# Minibinder contacts on a Corynebacterium AMIN-like domain

The binder covers an exposed β-strand edge, the neighbouring sheet face and the flanking loops of an AMIN-like domain-containing (lipo)protein from Corynebacterium. This surface offers backbone hydrogen-bonding groups and a patch of isoleucine and glycine bordered by polar and charged residues.

Target sequence: MIPIGMIVGNYDDYDQVTINFAGTNTPEWTAEYIDNPTQQGSGRPIKYDGDHALNLYIKNVAMPFEVGRDDPNLSPVPGIGSAVSEVRSGGTFEGQAQFVIGLKDSKHPYKVHTEQNPTRLIIDVQH

Starting binder, 65 residues: SNGILKLPDVDGHTFAVDFASDRDAVTYLRDVAEKMRKLPPSESRSESIAEVEREIAEYEAKLAQ

A model of the two together, with the target as the first chain:
């Protein structure tokens, strides 16, 4: 599977970040707060908008050529709610995609789950 | 394609989005419209579906070039 979209929504009690994928695999993920995120491989700093950064790592991501695609080239998406300030791609390294979710004010509690049809990873960031 | 869109959801919420390509955007928007059509009809929902379909048409026009 390969990431093809980032969606940020504003709900009453949480902001929702959704990563959409092309493919039918279930995403395997890890998430942790790291305020000074770095690119995988190079170690270069990732600049983000926010007071804290939630780092999301997704395994089993295909190379673009393996699925007949160009590089996804996702642009940062600004937040539209009170918790998320932005979401940006950190790129893919050795089959692992990285996303950085910039947060406003504090390290908000969050929950992560997956859905199918289409395949997506969903992060609910509490207000 | 690369861009920021504000789209209605099934309940009138707005989203900020970016997609890898115009085709990926169309795929997403068609799924949104299909899900809206499965919900109980209303004037508000019909207007939201029409807005999504207009966005689809804009992306499809770019794909046809």
């Amino acid at each position: 599977m390969i990431p093809i979209g980032m969606i940020v929504g504003n709900y009453d009690d949480y902001d929702q970040v959704t990563i959409n994928f092309a493919g039918t695999n279930t995403p395997e993920w890890t998430a942790e707060y790291i305020d000074n995120p770095t690119q995988q491989g190079s170690g270069r700093p990732i600049k983000y908008d926010g007071d804290h950064a939630l780092n999301l790592y997704i395994k089993n991501v295909a190379m673009p050529f393996e699925v007949g695609r160009d590089d996804p080239n996702l642009s940062p998406v600004p937040g539209i709610g009170s918790a998320v300030s932005e979401v940006r791609s950190g790129g893919t390294f050795e089959g692992q995609a990285q996303f950085v979710i910039g947060l406003k004010d504090s390290k908000h509690p969050y929950k992560v789950h997956t859905e199918q049809n289409p395949t997506r990873l969903i992060i609910d960031v509490q207000h | 394609s690369n861009g920021i869109l504000k789209l209605p959801d099934v309940d009138g919420h707005t989203f900020a989005v970016d997609f890898a390509s115009d085709r990926d955007a169309v795929t997403y928007l068609r799924d949104v419209a299909e899900k809206m059509r499965k919900l109980p009809p209303s004037e508000s929902r019909s207007e939201s579906i029409a807005e999504v379909e207009r966005e689809i048409a804009e992306y499809e026009a770019k794909l046809a070039q």

All structures here are computed, and every binding outcome is inferred from them without measurement. Each step makes one or more mutations in the parent, the best binder so far.

## The pairing strand and the helix beside it

Step 1 makes F15K in the binder's second strand, which pairs with the target's edge. Phe15 rests against target Ile7, Gly9 and Tyr11. Predicted affinity is greatly improved, and this variant becomes the parent. Lys15 keeps those contacts and adds a hydrogen bond to Tyr11. Binder Asp11 also engages Tyr11, and binder Ala20 gains a backbone hydrogen bond with target Asn73. Lysine probably fits because its hydrocarbon stem can pack while its amine reaches a polar partner.

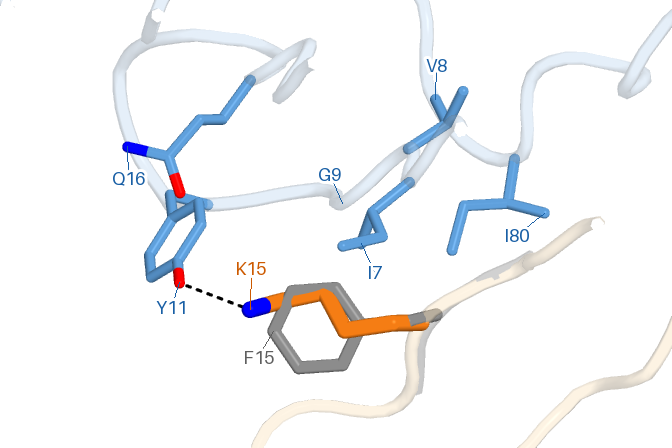
F15K near target Ile7, Gly9 and Tyr11, with the old side chain gray, the new one orange and target residues blue. In every panel, a dashed line is a polar contact in that particular model; some don't hold up in repeat predictions, and the text doesn't count them.

Step 2 makes Y28L in the binder's first helix, where Tyr28 lies on target Ile7. On this prediction, the mutation would make binding much weaker, so the parent stays. No reliable bound arrangement emerges, leaving no contacts to explain the loss. The smaller side chain may fail to seat the helix in this parent.

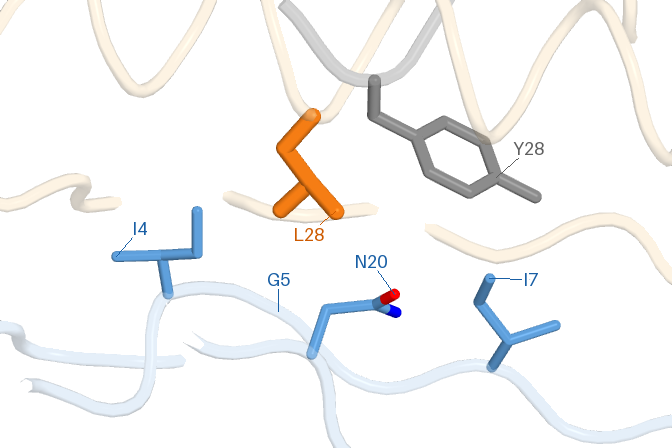
Y28L beside target Ile4, Gly5, Ile7 and Asn20.

Step 3, D24K, replaces a helix aspartate that touches target Ile4 and forms a salt bridge with target Arg69. For this variant, computed affinity declines sharply, and it is dropped. The binder cannot be placed with confidence. A likely cause is that reversing the charge turns attraction to Arg69 into repulsion.

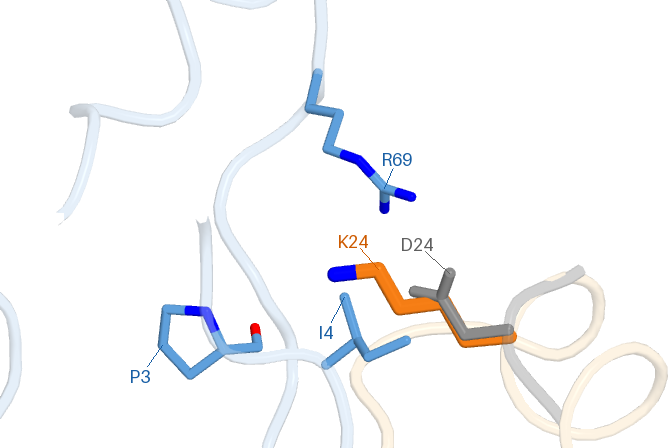
D24K laid onto the parent's pose, near target Pro3, Ile4 and Arg69.

Step 4 combines D18Y and Y28L. Binder Asp18 pairs with the backbone of target Met6 and both touches and hydrogen-bonds to target Ser75, while Tyr28 meets target Ile7. Engineered into the parent, the pair loosens predicted binding considerably and is not kept. Tyr18 retains the Met6 pairing and spreads over target Leu74, Ser75 and Val77, and Leu28 meets target Gly5 and Asn20. Binder Asp31 gains a salt bridge to target Arg120, but binder Asp11 leaves target Tyr11 and binder Ile4 leaves target Pro78. The new packing may come at the expense of the overall fit.

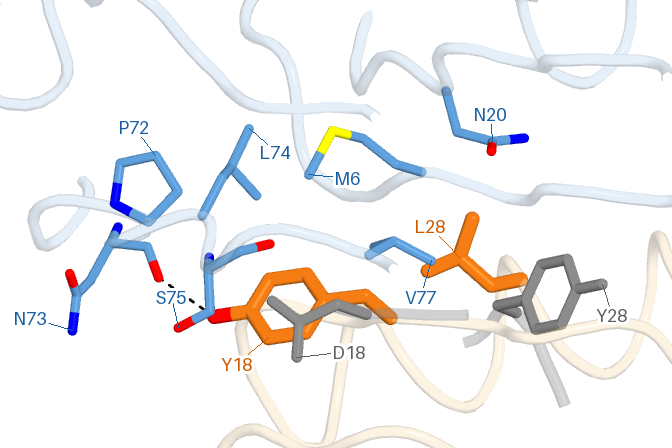
D18Y and Y28L with target Met6, Asn20, Leu74, Ser75 and Val77.

Step 5 pairs K15R with K35Y. Lys15 contacts target Ile7, Gly9 and Tyr11, and Lys35, on the helix, hydrogen-bonds to the backbone of target Asn117 close to the like charge of Arg120. With these mutations, the modelled interaction is severely undermined, and the parent stands. The variant has no dependable pose. Either bulkier side chain could be responsible.

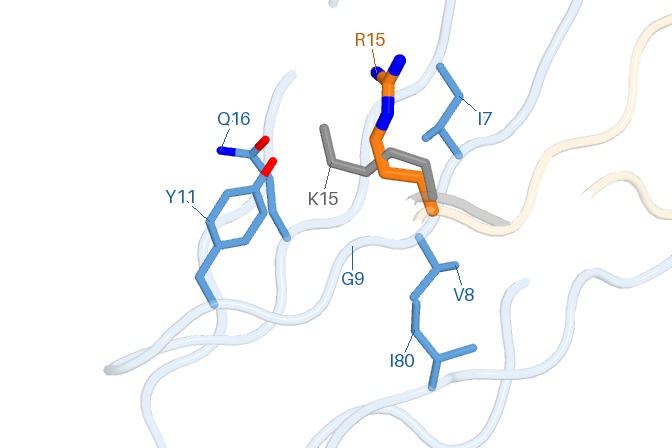
K15R among target Ile7, Gly9, Tyr11 and Gln16.

## The loops at the rim

Step 6 makes A20V and K35E. Ala20, in a binder loop, forms backbone hydrogen bonds with target Ile4 and Asn73 and nestles against Ile4, Pro72 and Leu74. Lys35 bonds to target Asn117. Judged against the parent, the pair confers greatly diminished predicted binding and is discarded. No convincing complex forms. Glutamate might have suited nearby target Arg120, but crowding by valine or loss of the lysine's bond could outweigh that.

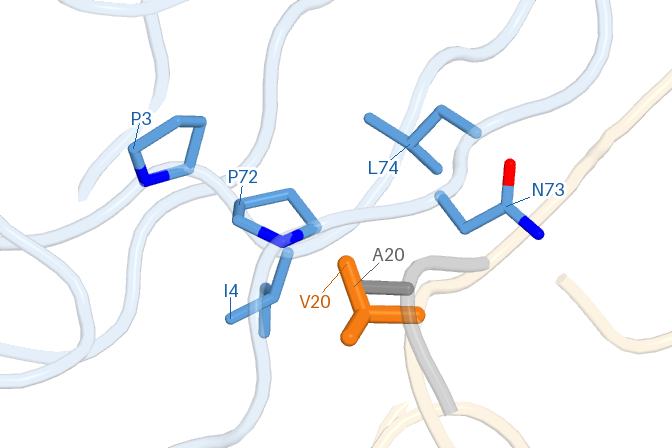
A20V beside target Ile4, Pro72, Asn73 and Leu74.

Step 7, A20Q, changes only the alanine tucked against target Ile4, Pro72 and Leu74. Expected affinity is badly compromised, so alanine stays. Gln20 still meets Ile4 and Leu74 but loses Pro72 and the backbone bond to target Asn73, while binder Ser1 and Phe19 gain some packing. Together with the valine variant, this suggests little room for a larger side chain.

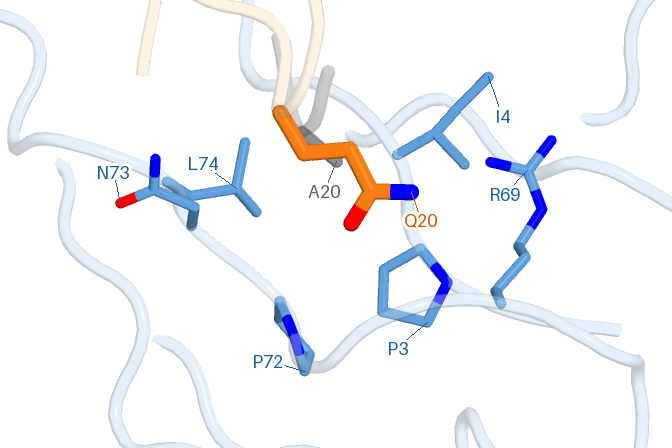
A20Q with target Ile4, Arg69, Pro72, Asn73 and Leu74.

Step 8 introduces S1K and D31Y. Ser1 hydrogen-bonds to target Asn73 and Ser75, whereas Asp31, on the helix, only grazes target Pro118. On this prediction, the pair would make binding far weaker, and neither is kept. Tyr31 lies against Pro118 and hydrogen-bonds to target Arg120, but Lys1 merely brushes Ser75, and binder Ala20 loses target Asn73 and Leu74. A looser hold on that loop may be the cost, though the mutations cannot be separated.

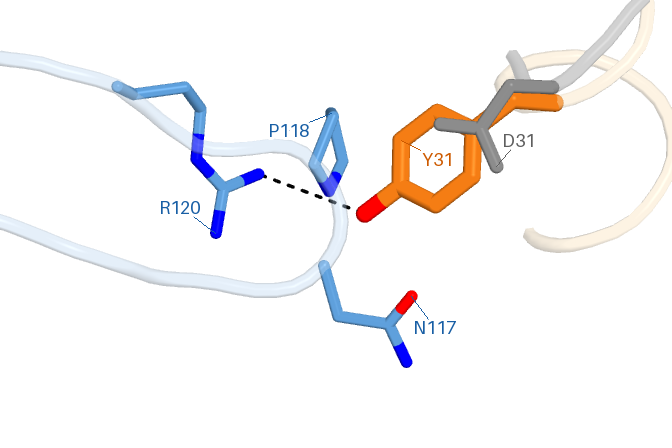
D31Y near target Asn117, Pro118 and Arg120.

Step 9 makes K6M in the binder's first strand, where Lys6 just reaches target Ile80. For this variant, predicted affinity declines steeply, and the parent is retained. The methionine settles against Ile80, while binder Ala20 loses its backbone bond with target Asn73. These small changes do not readily explain so large a drop.

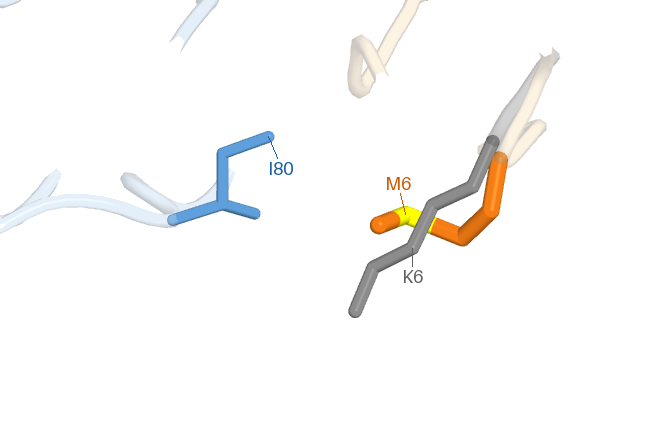
K6M next to target Ile80.

## The strand edge and the sheet face

Step 10, A16E, alters a second-strand residue whose backbone pairs with target Val8. Built into the parent, it is predicted to loosen binding greatly and is rejected. The binder's placement becomes uncertain. Plausibly, a long charged side chain is hard to accommodate near nonpolar target Val8, Val77 and Ile80.

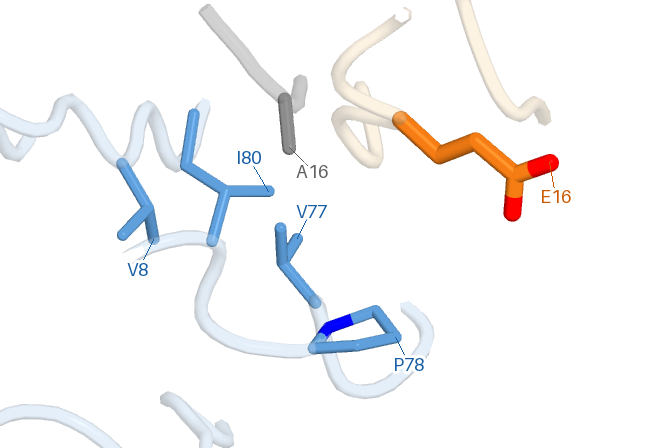
A16E overlaid on the parent's pose, with target Val8, Val77, Pro78 and Ile80.

Step 11 combines I4Y and D18P. Binder Ile4 leans on target Val77 and Pro78, and Asp18 bonds to the backbones of target Met6 and Ser75. Owing to the pair, the computed interaction is strongly undermined, and both are dropped. No trustworthy pose results. Proline lacks an amide hydrogen and could break the strand pairing, although tyrosine's bulk may also contribute.

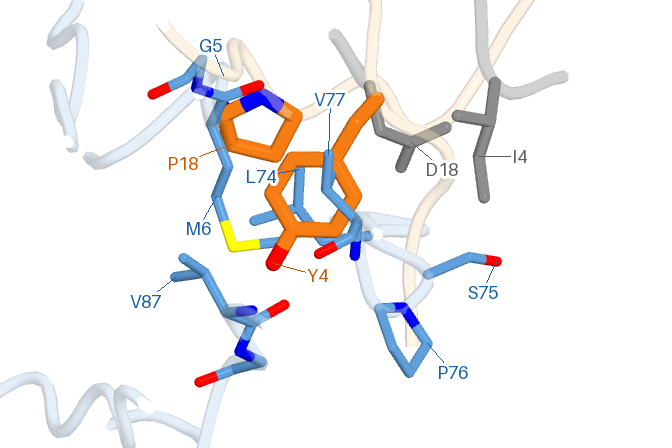
I4Y and D18P laid onto the parent's pose, near target Met6, Ser75 and Val77.

Step 12 makes K35S, shortening the lysine that bonds to target Asn117 near Arg120. Compared with the parent, it confers much poorer modelled binding, so lysine stays. The complex is again poorly defined. Tyrosine, glutamate and serine variants all remove the like-charge pairing yet fare badly, which suggests that lysine's reach and hydrogen bonding matter more than the repulsion.

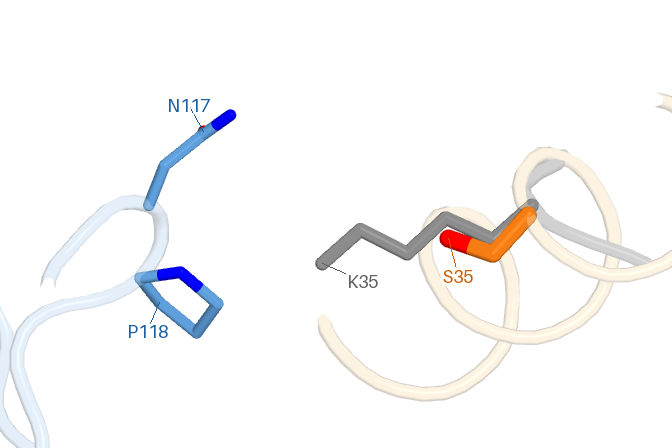
K35S superimposed on the parent's pose, beside target Asn117 and Pro118.

Step 13, F19Y, adds a hydroxyl to a second-strand ring that skims target Ile4, Gly5, Asn73 and Leu74. Predicted affinity is heavily compromised, and phenylalanine is retained. Tyr19 makes the same faint contacts, so they do not account for the result. Partly burying an unpaired hydroxyl is one possible cost.

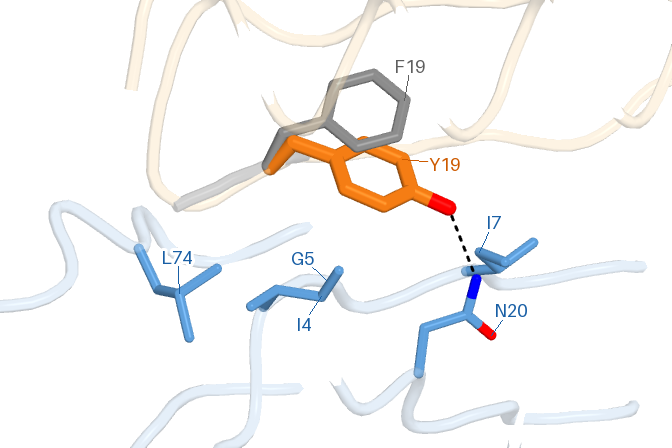
F19Y with target Ile4, Gly5, Ile7, Asn20 and Leu74.

Step 14 makes K15F and Y28L. Lys15 lies against target Ile7, Gly9 and Tyr11 and hydrogen-bonds to Tyr11, while Tyr28 touches target Ile7. On this prediction, the pair would make binding stronger, and it becomes the parent. The restored Phe15 covers Gly9 and Tyr11, and Leu28 fits among target Ile4, Gly5, Ile7 and Asn20. Binder Thr14 gains a backbone bond with target Asn10 and contact with Ile80, while the contacts that binder Asp11 and Ala20 gained in step 1 disappear.

The two positions evidently depend on each other, since Y28L is strongly unfavorable with Lys15 in step 2. Leucine may fill the shallow space over target Gly5 well only when Phe15 helps position the binder.

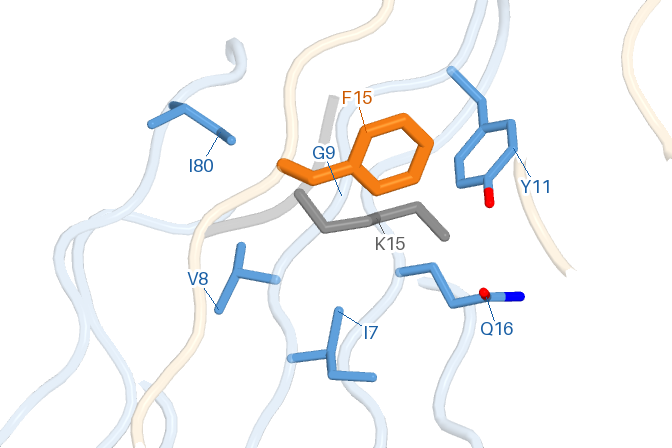
K15F among target Ile7, Gly9, Tyr11 and Gln16.

Step 15 pairs K6L with D18Y. Lys6 lightly touches target Ile80, and Asp18 bonds to target Met6 and Ser75. For this variant, expected affinity declines, and the parent stays. Leu6 finds no lasting contact. Tyr18 keeps the Met6 pairing and lies along target Asn73, Leu74 and Ser75, but hydrogen-bonds to Asn73 in place of Ser75. Binder Ile4 also loses Ser75, perhaps displaced by the ring, and new hydrogen bonds from binder Gly12 and His13 apparently do not compensate.

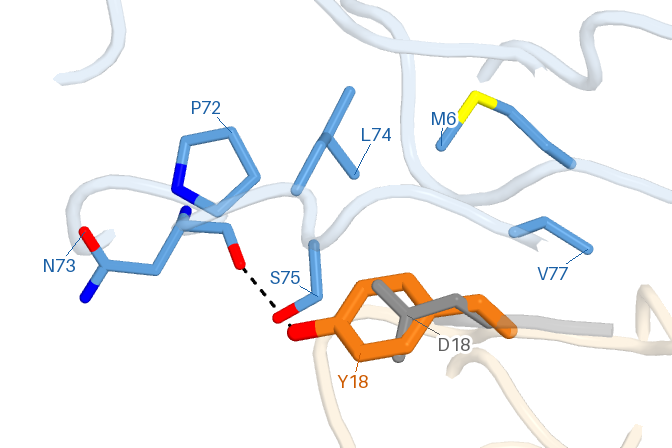
D18Y beside target Met6, Asn73, Leu74 and Ser75.

## The helix face and the ends of the pairing strand

Step 16 makes T27V and V32A on the helix, where Thr27 contacts target Ile4 and Val32 contacts target Ile7. Engineered into the parent, the pair roughly preserves predicted binding and is not carried forward. Val27 still meets Ile4, while Ala32 scarcely reaches Ile7. Target Glu115 loses both its salt bridge with binder Lys38 and its like-charge neighbour, binder Glu34. These changes may offset each other, and other helix residues probably cover Ile7 adequately.

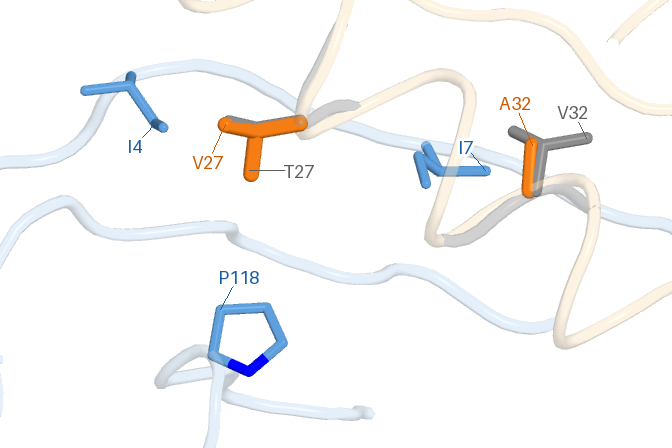
T27V and V32A with target Ile4, Ile7 and Pro118.

Step 17 makes T27V alone, at the threonine resting on target Ile4. The modelled interaction is essentially undisturbed, and the parent remains. Valine keeps the contact, although binder Lys35 no longer rests on target Thr18. Threonine and valine have similar branched shapes, so the hydroxyl seems dispensable.

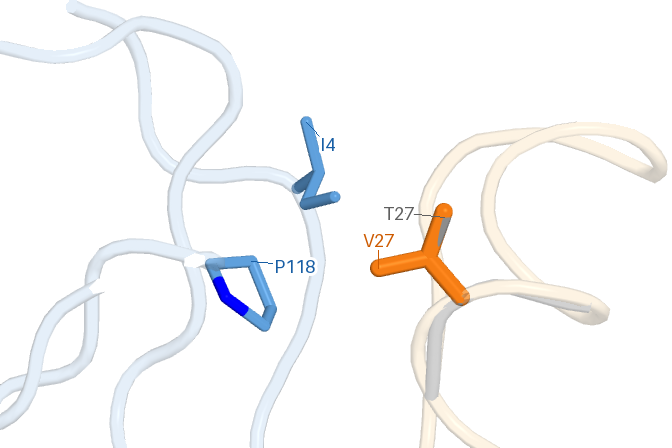
T27V near target Ile4 and Pro118.

Step 18, K38S, replaces the helix lysine that forms a salt bridge with target Glu115. Judged against the parent, it confers no appreciable change in predicted binding and is not adopted. Ser38 makes no persistent contact, and binder Ile4 picks up target Val77. The bridge probably contributes little, as is common for ion pairs exposed to water.

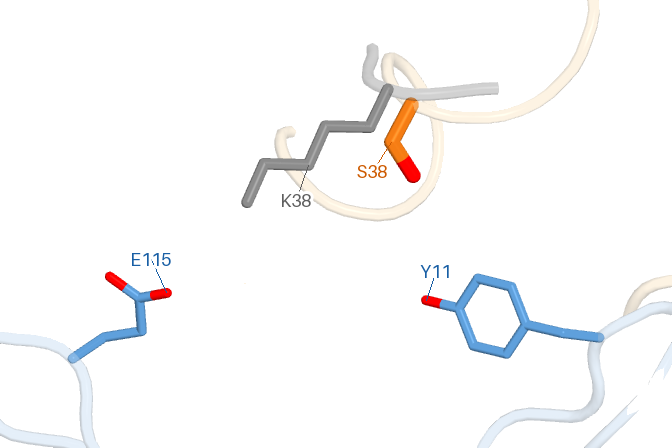
K38S with target Tyr11 and Glu115.

Step 19 combines T14I and D18Y. Thr14 pairs with target Asn10 and touches Ile80, while Asp18 bonds to target Met6 and Ser75. Computed affinity is severely compromised, and the parent stands. Ile14 keeps the threonine's contacts. Tyr18 covers target Leu74, Ser75 and Val77 but trades the Ser75 hydrogen bond for bonds to Pro72 and Asn73, and binder Ile4 again loses Ser75. Every variant containing D18Y falls behind its parent, which casts suspicion on the tyrosine, although it is never tested alone.

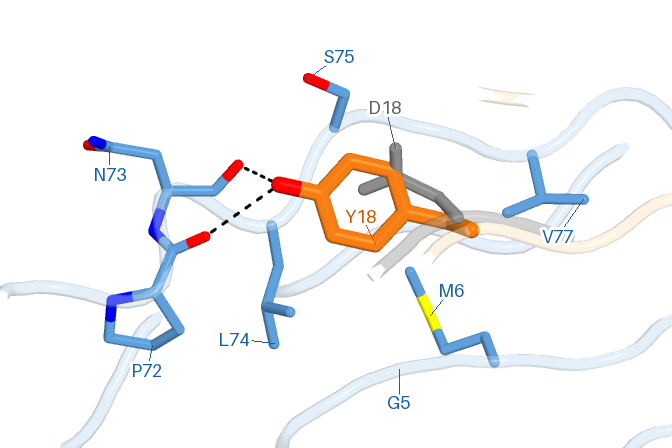
D18Y among target Met6, Pro72, Asn73, Leu74, Ser75 and Val77.

## The whole interface

The best design overall comes from step 14 and is predicted to bind far better than the start. Because position 15 returns to phenylalanine, Y28L is its only net mutation.

Final binder: SNGILKLPDVDGHTFAVDFASDRDAVTLLRDVAEKMRKLPPSESRSESIAEVEREIAEYEAKLAQ

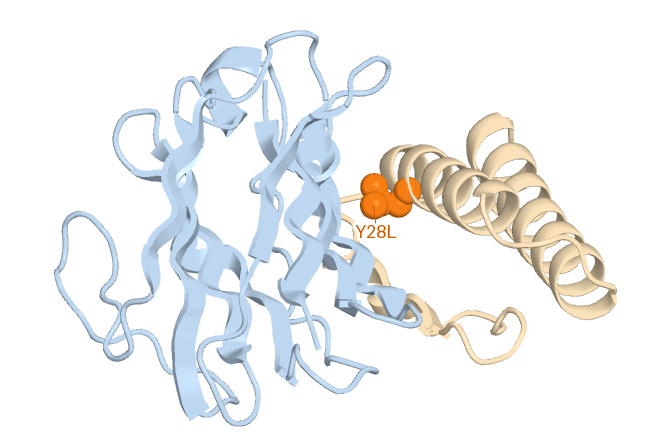
The final complex, with the target pale blue, the binder pale orange and the changed side chain, Leu28, as orange spheres.

The predictions favor a binder that extends the target's sheet, with the backbones of binder Thr14, Ala16, Asp18 and Ala20 pairing with target Asn10, Val8, Met6 and Ile4, respectively. They prefer small side chains at binder positions 16 and 20, aspartate at 18 and phenylalanine at 19. Over target Ile4, Gly5 and Ile7, they favor leucine at binder position 28, provided Phe15 lies against target Gly9 and Tyr11. With Tyr28, lysine is preferred at 15, so these positions are best chosen together.

On the binder's helix, the predictions favor an acidic residue at 24 facing target Arg69, and lysine at 35, which in the final design hydrogen-bonds to target Gln16 and Thr18. Positions 27, 32 and 38 tolerate the substitutions tried. The predictions argue against reversing the charge at 24, shortening Lys35, enlarging Ala16 or Ala20, combining Lys15 with Leu28 and, less certainly, placing proline or tyrosine at 18.